The target is a colicin D immunity protein domain-containing protein from Burkholderiaceae.

Target sequence: MSSRYTKADLTILVERFASRGISAVAFERAYMATWRACRDNGQLQDAPATDQRYFDAVFCAVDNYCSDPELRDEGEFDDQMLLGEIFKINSQWGAS

Starting antibody Fv, with its heavy chain (HC) and light chain (LC) each numbered sequentially: VH: EVQLLESGGGLVQPGGSLRLSCAASGLTSKKYYMTWVRQAPGKGLEWVSGIDVLSGDIYYADSVKGRFTISRDNSKNTLYLQMNSLRAEDTAVYYCAKSKSQYKGVEYWGQGTLVTVSS VL: DIQMTQSPSSLSASVGDRVTITCRSSQGISNHLAWYQQKPEKAPQSLIYAASKLQSGVPSRFSGSGSGTDFTLTISNLQPEDFATYYCQQTYSDLWTFGGGTKVEIK

Backbone model:
């Protein structure tokens, strides 16, 4: 199943999360798995540089997310912080 | 403050075994990535192995795969490296290192423990 | 494995200089690059992650830039404590790799 993922699947996940169509936990799990698959099948390396920077910015935000407050370190994101960071990234990328 | 203290280094003959330990203190999270990084005398840094302490996922450099085993004791915040079938090229200072995640670089380094493999 | 190539292998500089060290990866690694400093007979110390983000407590005279395959560490206003060896490292792959190092020596 992971070998069938494309970079379009990354975009769909971000859109669903930004529209609150999936939870932060579901977004973290799906985005990380899809990103690793796209890294491994060449989809990330084959994408235009601007797309690569976008998906990586989202990846870094997701990598800083921790759903469990007992495991969360200072400076890591909770659900609302992650959503806010995604809005910030999308604003910067879509500023026009 | 996070502190990492390695131990277990020493002199060993080729084909021998050693077990390195890394005691971690001052940890504020249970979600992090632990690694072993080594440096042969006069040479650069070489990553050896890593473990994601939350998921349990483990990775090895090809040069040590099948000979070295990384592990940890959940109750003691102690990382281990079991080194078997040691070779002269394994001679190095071995650093324990902690990262916030596998996708971020090392955050904290230990002081290192010397392993010498010589007949 | 992703090969990381640093240049130069060594350089000589004076206190107050601006120095630039480059790191090149054998494939695209986006911004998943870290920089470390190591003084003789000491453990490495972390400087930069995600190509350009300073680790806590690192002086602002250190800066990193780049994405994709070409990365740069810049030290402005070089201080006596900055004479050391510097290593880059990719964190893109599950199998981490380091560059060969750049030794910064006093002229």
């Amino acid at each position: 199943m992971s070998s069938r993922y494309t970079k379009a699947d990354l975009t769909i996940l971000v859109e669903r999360f930004a529209s609150r169509g999936i939870s932060a936990v579901a977004f973290e799990r799906a985005y990380m798995a899809t990103w690793r698959a796209c890294r491994d099948n060449g989809q990330l390396q084959d994408a235009p540089a601007t797309d690569q920077r976008y998906f990586d910015a989202v990846f870094c935000a997701v990598d800083n997310y921790c759903s469990d407050p007992e495991l969360r370190d200072e400076g890591e994101f909770d659900d609302q912080m992650l959503l806010g960071e995604i809005f910030k990234i999308n604003s910067q990328w879509g500023a026009s | 403050e996070v502190q990492l203290l390695e131990s277990g280094g020493g002199l060993v003959q080729p084909g021998g075994s050693l077990r390195l330990s890394c005691a971690a203190s001052g940890l504020t999270s249970k979600k992090y990535y632990m690694t072993w990084v080594r440096q042969a005398p006069g040479k650069g840094l070489e990553w050896v192995s890593g473990i994601d302490v939350l998921s349990g996922d483990i990775y090895y450099a090809d040069s040590v795969k099948g000979r070295f085993t990384i592990s940890r004791d959940n109750s003691k915040n102690t990382l281990y490296l079991q080194m078997n079938s040691l070779r002269a090229e394994d001679t190095a200072v071995y650093y324990c290192a902690k990262s916030k995640s596998q996708y971020k670089g090392v955050e904290y380094w230990g002081q290192g423990t010397l392993v010498t493999v010589s007949s | 494995d992703i090969q990381m190539t640093q240049s130069p292998s060594s350089l000589s500089a004076s206190v107050g200089d601006r120095v630039t060290i480059t790191c090149r990866s054998s494939q695209g690694i986006s911004n998943h690059l870290a920089w470390y400093q190591q003084k003789p007979e000491k453990a490495p110390q972390s400087l930069i992650y995600a190509a350009s983000k300073l680790q806590s407590g690192v002086p602002s005279r250190f800066s990193g830039s780049g994405s994709g395959t070409d990365f740069t560490l810049t030290i402005s206003n070089l201080q006596p404590e900055d004479f050391a060896t510097y290593y880059c490292q990719q964190t893109y792959s599950d199998l981490w790799t380091f560059g060969g190092g750049t030794k910064v020596e006093i002229k």

All structures and binding calls here come from prediction, not measurement.

## Mutant 1: Two arginines and a tryptophan

With HC S101→R / LC Y92→W / LC D94→R, predicted affinity for the target falls sharply. Originally, HC S101 hydrogen-bonds to target D63, LC Y92 rests against target W35 and R39, and LC D94 forms a salt bridge with that same arginine. The mutant cannot be placed reliably. Repulsion between LC R94 and target R39 is plausible, but no substitution can be singled out.

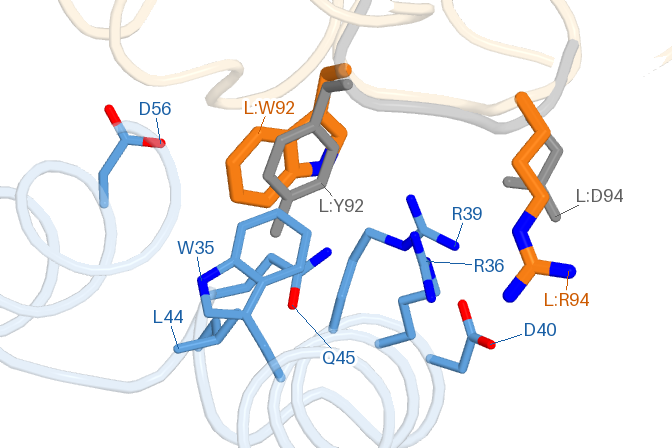
LC Y92→W / LC D94→R near target W35 and R39, with old side chains gray, new ones orange and target residues blue. In every panel, a dashed line is a polar contact in that particular model; the text follows the consensus of the predictions, so the two can differ.

## Mutant 2: An isomer and an acid

HC L54→I / HC S101→E — predicted call: much worse. The original residues touch target L71 and D63, respectively. No clear pose emerges, though glutamate would put negative charge beside the acidic target D63, a likely mismatch.

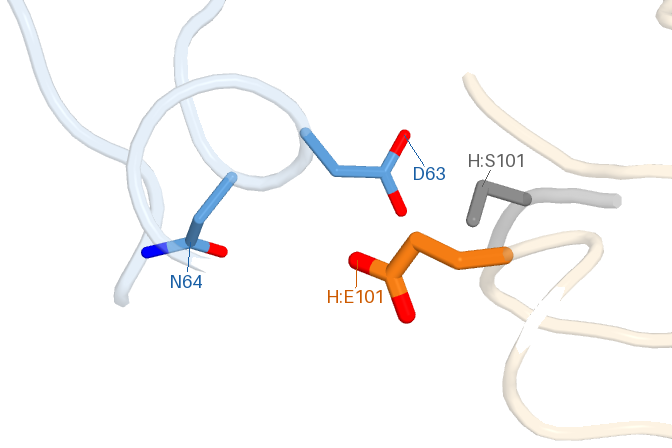
HC S101→E beside target D63 and N64.

## Mutant 3: Leucine and glutamate in CDR-L3

The computed binding call for LC Y92→L / LC D94→E is a loss. Leucine removes the aromatic ring lying against target W35 and R39, while glutamate lengthens the acid paired with that arginine. Either could spoil the fit, and the new contacts are uncertain.

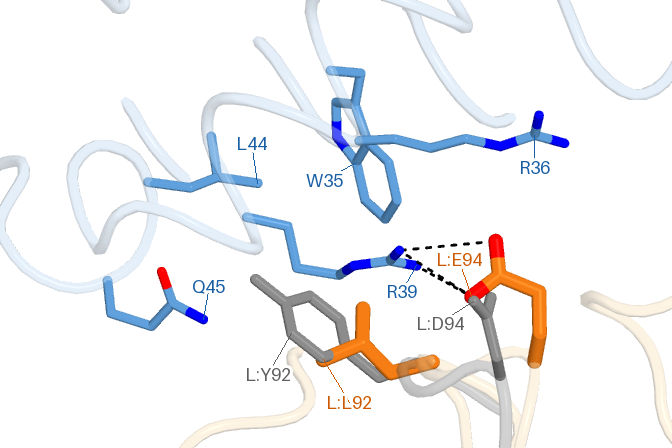
LC Y92→L / LC D94→E near target W35 and R39.

## Mutant 4: Tyrosine at LC 94

The binder is modified through LC D94→Y alone, and its predicted affinity falls. The salt bridge to target R39 disappears, and tyrosine finds no lasting partner. Contacts shift elsewhere too, but the missing charge pair is the simplest explanation.

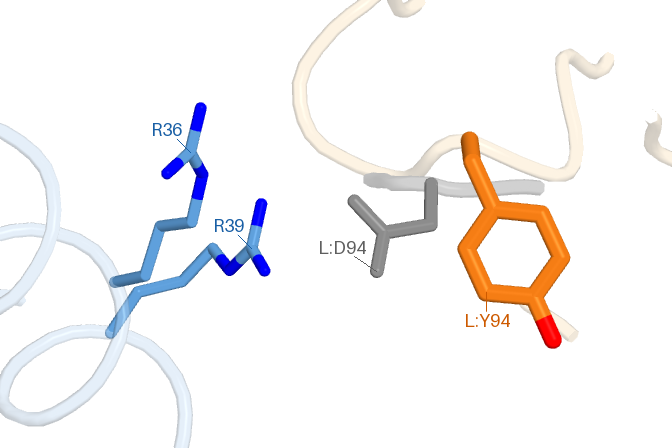
LC D94→Y beside target R36 and R39.

## Mutant 5: Glutamate at LC 93

Given LC S93→E, the binder will likely bind about as well as before. Both side chains only graze target R39, so a nearby acid does not automatically make a salt bridge. The starting sequence remains the working design.

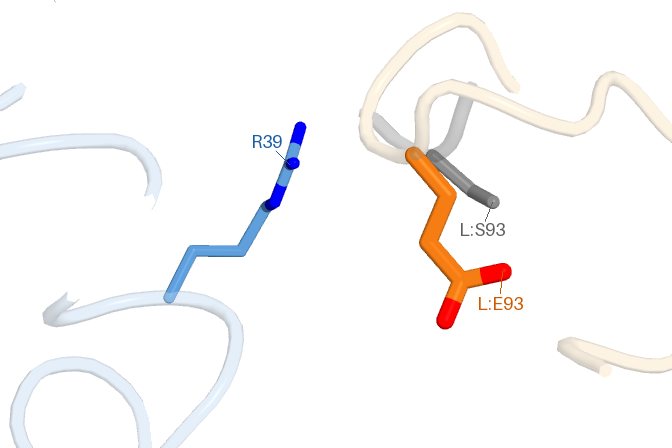
LC S93→E beside target R39.

## Mutant 6: Changes in three loops

With HC K30→V / HC Y103→K / LC D94→W, modelled binding comes out far weaker than for the working design. HC K30 originally touches target L71, while HC Y103 hydrogen-bonds to target R36 and lies against target F59 and D63. There is no dependable new pose, but losing both that ring and the LC D94 salt bridge is probably costly.

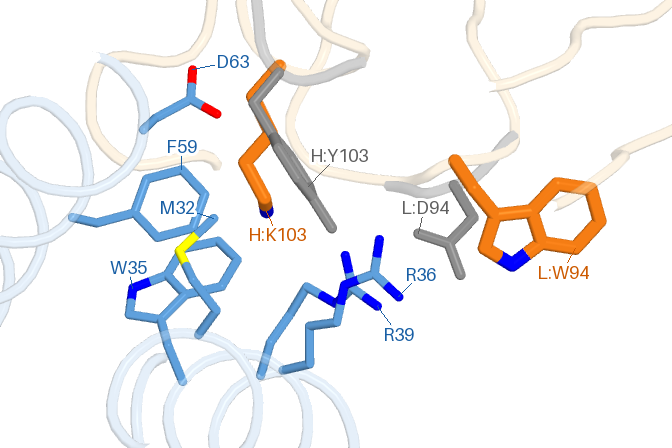
HC Y103→K / LC D94→W, overlaid on the earlier design's pose, near target R36, R39, F59 and D63.

## Mutant 7: Tryptophan at LC 92

With LC Y92→W, predicted affinity rises. Tryptophan keeps the contacts with target W35 and R39, including a hydrogen bond from its backbone to the arginine, and also reaches target L44. The added hydrophobic contact seems to outweigh LC H32 losing touch with target W35.

This becomes the working design. Mutant 1 contained the same substitution, which shows how a combination can hide a useful change.

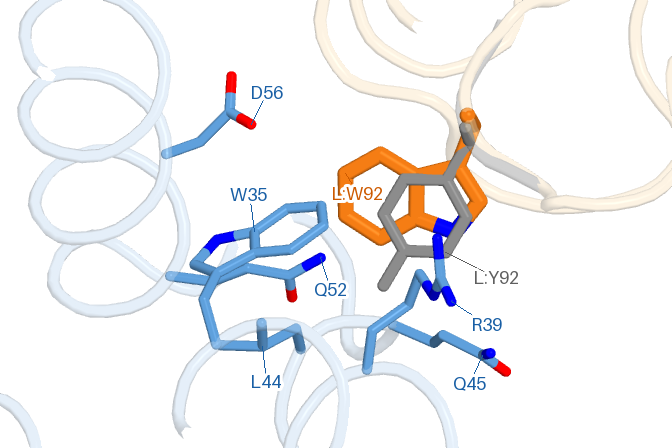
LC Y92→W among target W35, R39 and L44.

## Mutant 8: Alanine at LC 93

LC S93→A — predicted call: no real difference. Alanine, like serine, only brushes target R39, suggesting that the hydroxyl contributes little. The working design is unchanged.

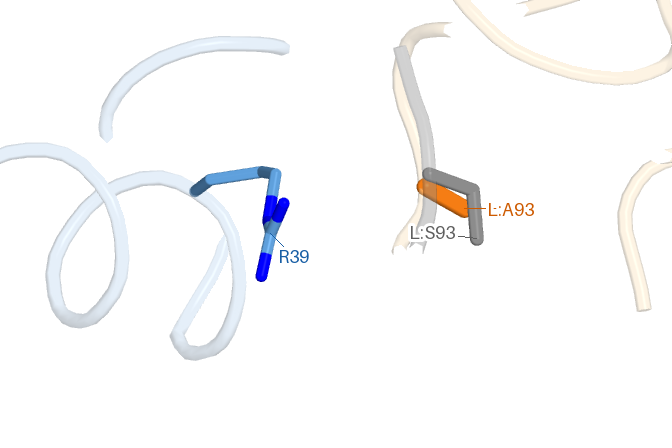
LC S93→A beside target R39.

## Mutant 9: Both CDR3 loops

The computed binding call for HC Y103→W / HC K104→L / LC S93→Q is a large loss. Leucine cannot reproduce the salt bridge from HC K104 to target D63, and tryptophan may not preserve tyrosine's hydrogen bond to target R36. Without a trustworthy pose, both remain suspects.

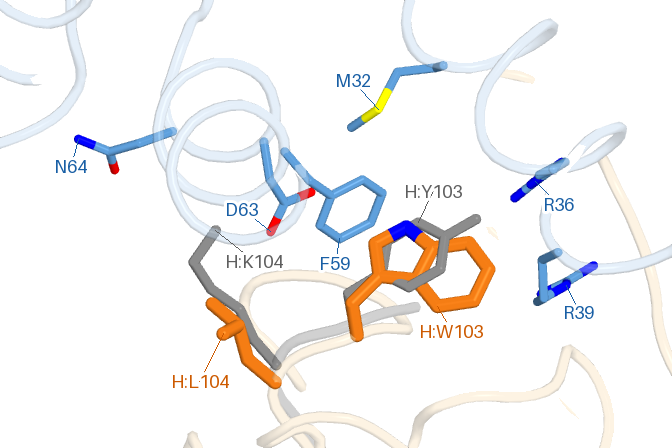
HC Y103→W / HC K104→L near target R36, F59 and D63.

## Mutant 10: Three heavy-chain positions

The binder is modified through HC S29→N / HC K100→L / HC Y103→T, and its expected affinity drops steeply. In the working design, HC S29 hydrogen-bonds to the backbone of target L71, and HC K100 skims target E74. Threonine is probably too short to span target R36, F59 and D63 as HC Y103 does, but the mutant's placement is unresolved and any of the three could contribute.

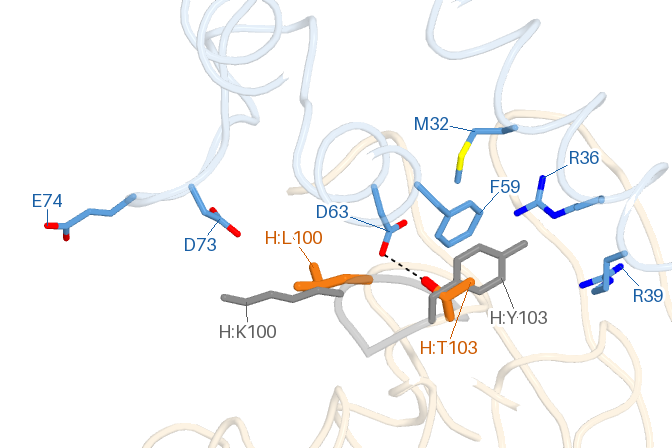
HC K100→L / HC Y103→T near target R36, F59, D63 and E74.

## Mutant 11: Asparagine and tyrosine

Given HC K104→N / LC S93→Y, the binder will likely bind much worse. Neutral asparagine gives up the charge pairing with target D63, and no convincing pose results. LC 93 has tolerated other residues, which points toward the lysine, although tyrosine's bulk could also matter.

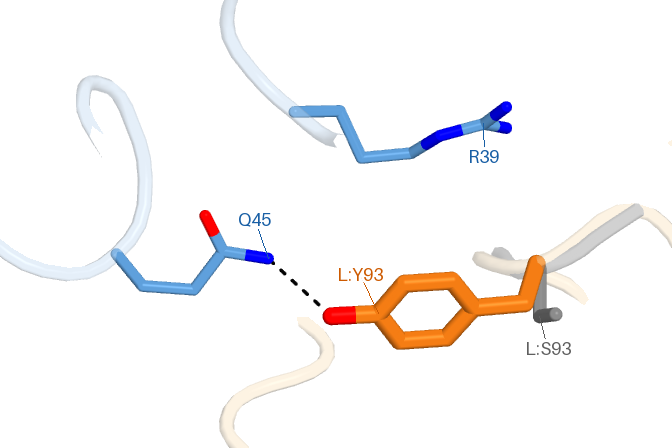
LC S93→Y near target R39 and Q45.

## Mutant 12: Revisiting LC 94

With LC D94→Y, now alongside LC W92, predicted binding comes out far weaker than for the working design. The salt bridge to target R39 gives way to a glancing touch. A new contact between LC S30 and target Q52 apparently cannot compensate.

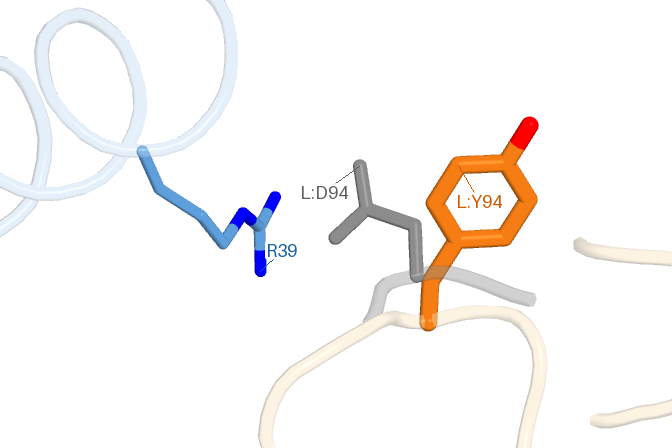
LC D94→Y beside target R39.

## Mutant 13: Three less polar side chains

With HC S101→T / LC H32→F / LC S93→A, computed affinity rises. Threonine retains the hydrogen bond to target D63 and, with its extra methyl group, also nestles against it. Phenylalanine loses histidine's hydrogen bond to target D56, but stays against target D56 and F59 and extends to C60.

Elsewhere, LC W92 gains a hydrogen bond to target D56 and a contact with target Q45, and the LC G28 backbone bonds to target Q52. A closer fit may explain the gain, though the credit cannot be divided. All three substitutions enter the working design.

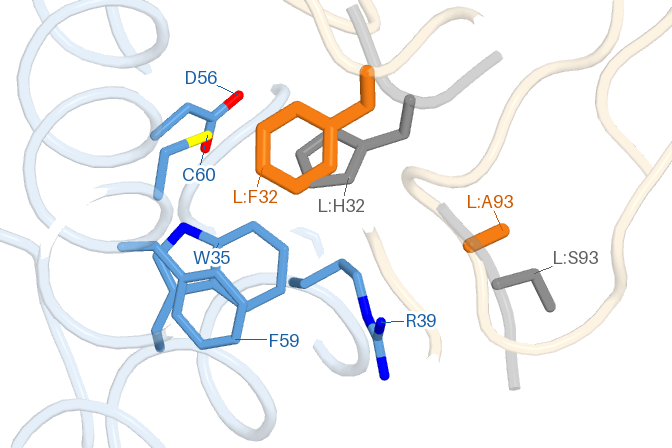
LC H32→F / LC S93→A near target R39, D56, F59 and C60.

## Mutant 14: Serine at HC 100

HC K100→S — predicted call: much worse. The lysine makes only marginal contact with target D73 and E74, yet the mutant has no reliable pose. Direct contacts do not explain this; longer-range attraction to those acids or support for the loop's shape might.

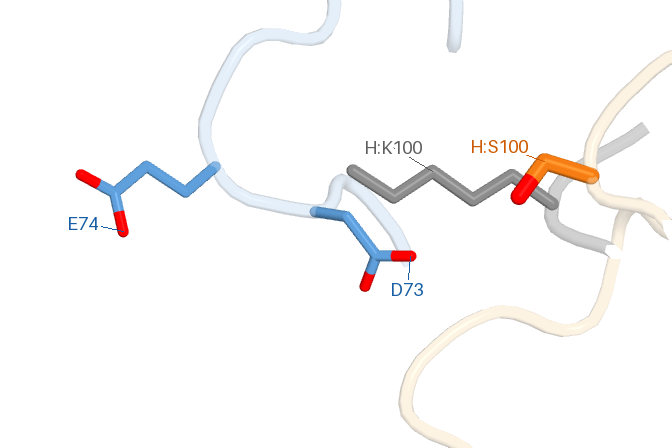
HC K100→S near target D73 and E74.

## Mutant 15: Leucine and threonine in CDR-L1

The modelled binding call for LC I29→L / LC F32→T is a loss. LC 29 stays peripheral, while threonine keeps target F59 but loses D56 and C60. The LC G28 hydrogen bond also goes, as do HC K31's contacts with target C66 and E76. The missing ring is a plausible cause, though it is not tested alone.

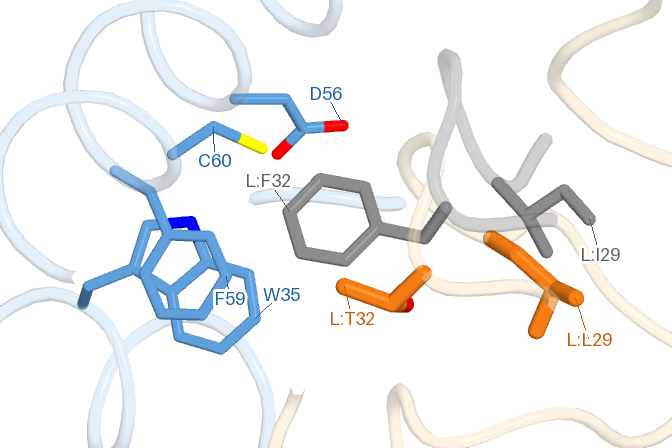
LC I29→L / LC F32→T near target D56, F59 and C60.

## Mutant 16: Proline and serine

The binder is modified through LC N31→P / LC T91→S, and its predicted affinity rises. Where asparagine hardly reaches target C60, proline sits against both target D56 and C60, and may stiffen the loop. LC 91 has no consistent target contact before or after.

HC K104 adds a hydrogen bond to the backbone of target D63, while LC S30 loses its bond to target D56 and HC K31 lets go of target C66 and E76. The gain belongs to the pair, and both join the working design.

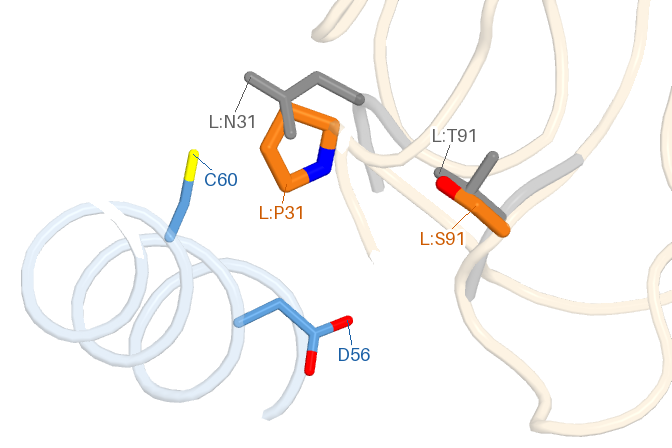
LC N31→P / LC T91→S with target D56 and C60.

## Mutant 17: Tyrosine, asparagine and arginine

Given HC K30→Y / HC Y103→N / LC F32→R, the binder will likely bind far worse. HC K30 only grazes target L71, but the other two positions supply rings that both meet target F59. Polar replacements probably dismantle that patch, although the new pose is too uncertain to tell.

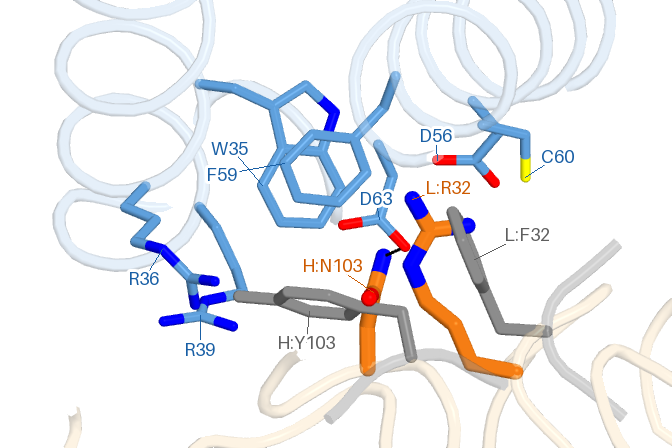
HC Y103→N / LC F32→R near target R36, D56, F59 and D63.

## The final design

Mutant 16 is the best overall and is predicted to bind far better than the start, with a confidently modelled interface. It carries HC S101→T / LC N31→P / LC H32→F / LC T91→S / LC Y92→W / LC S93→A.

Final sequence: VH: EVQLLESGGGLVQPGGSLRLSCAASGLTSKKYYMTWVRQAPGKGLEWVSGIDVLSGDIYYADSVKGRFTISRDNSKNTLYLQMNSLRAEDTAVYYCAKSKTQYKGVEYWGQGTLVTVSS VL: DIQMTQSPSSLSASVGDRVTITCRSSQGISPFLAWYQQKPEKAPQSLIYAASKLQSGVPSRFSGSGSGTDFTLTISNLQPEDFATYYCQQSWADLWTFGGGTKVEIK

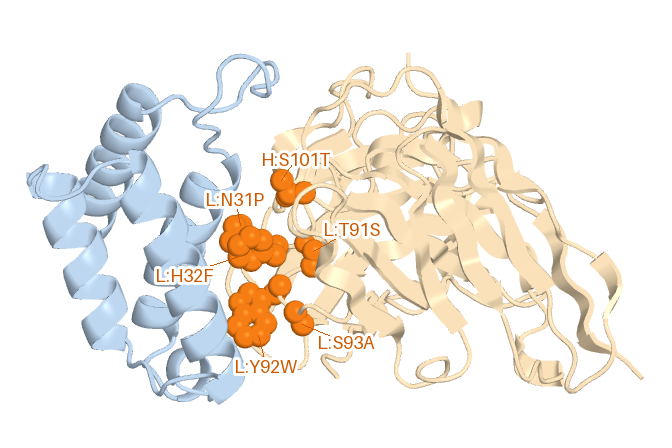
The final complex, with the target pale blue, the binder pale orange and side chains that differ from the start as orange spheres.

## What this target wants

The predictions favor rings against the target's helices: tryptophan at LC 92 for target W35, R39 and L44, phenylalanine at LC 32 for target D56, F59 and C60, and tyrosine at HC 103 for target R36, F59 and D63. Proline at LC 31 extends this surface. Of these, only LC W92 is supported by a single substitution.

They also favor matched polar partners: aspartate at LC 94 for target R39, and both lysine at HC 104 and a small hydroxyl residue at HC 101 for target D63. Lysine at HC 100 is worth keeping despite its faint contacts, whereas LC 93 accepts serine, alanine or glutamate.

The predictions argue against removing those salt bridges, putting charged residues at HC 101, or trading the aromatic rings for small or charged side chains, though much of that evidence comes from combined substitutions.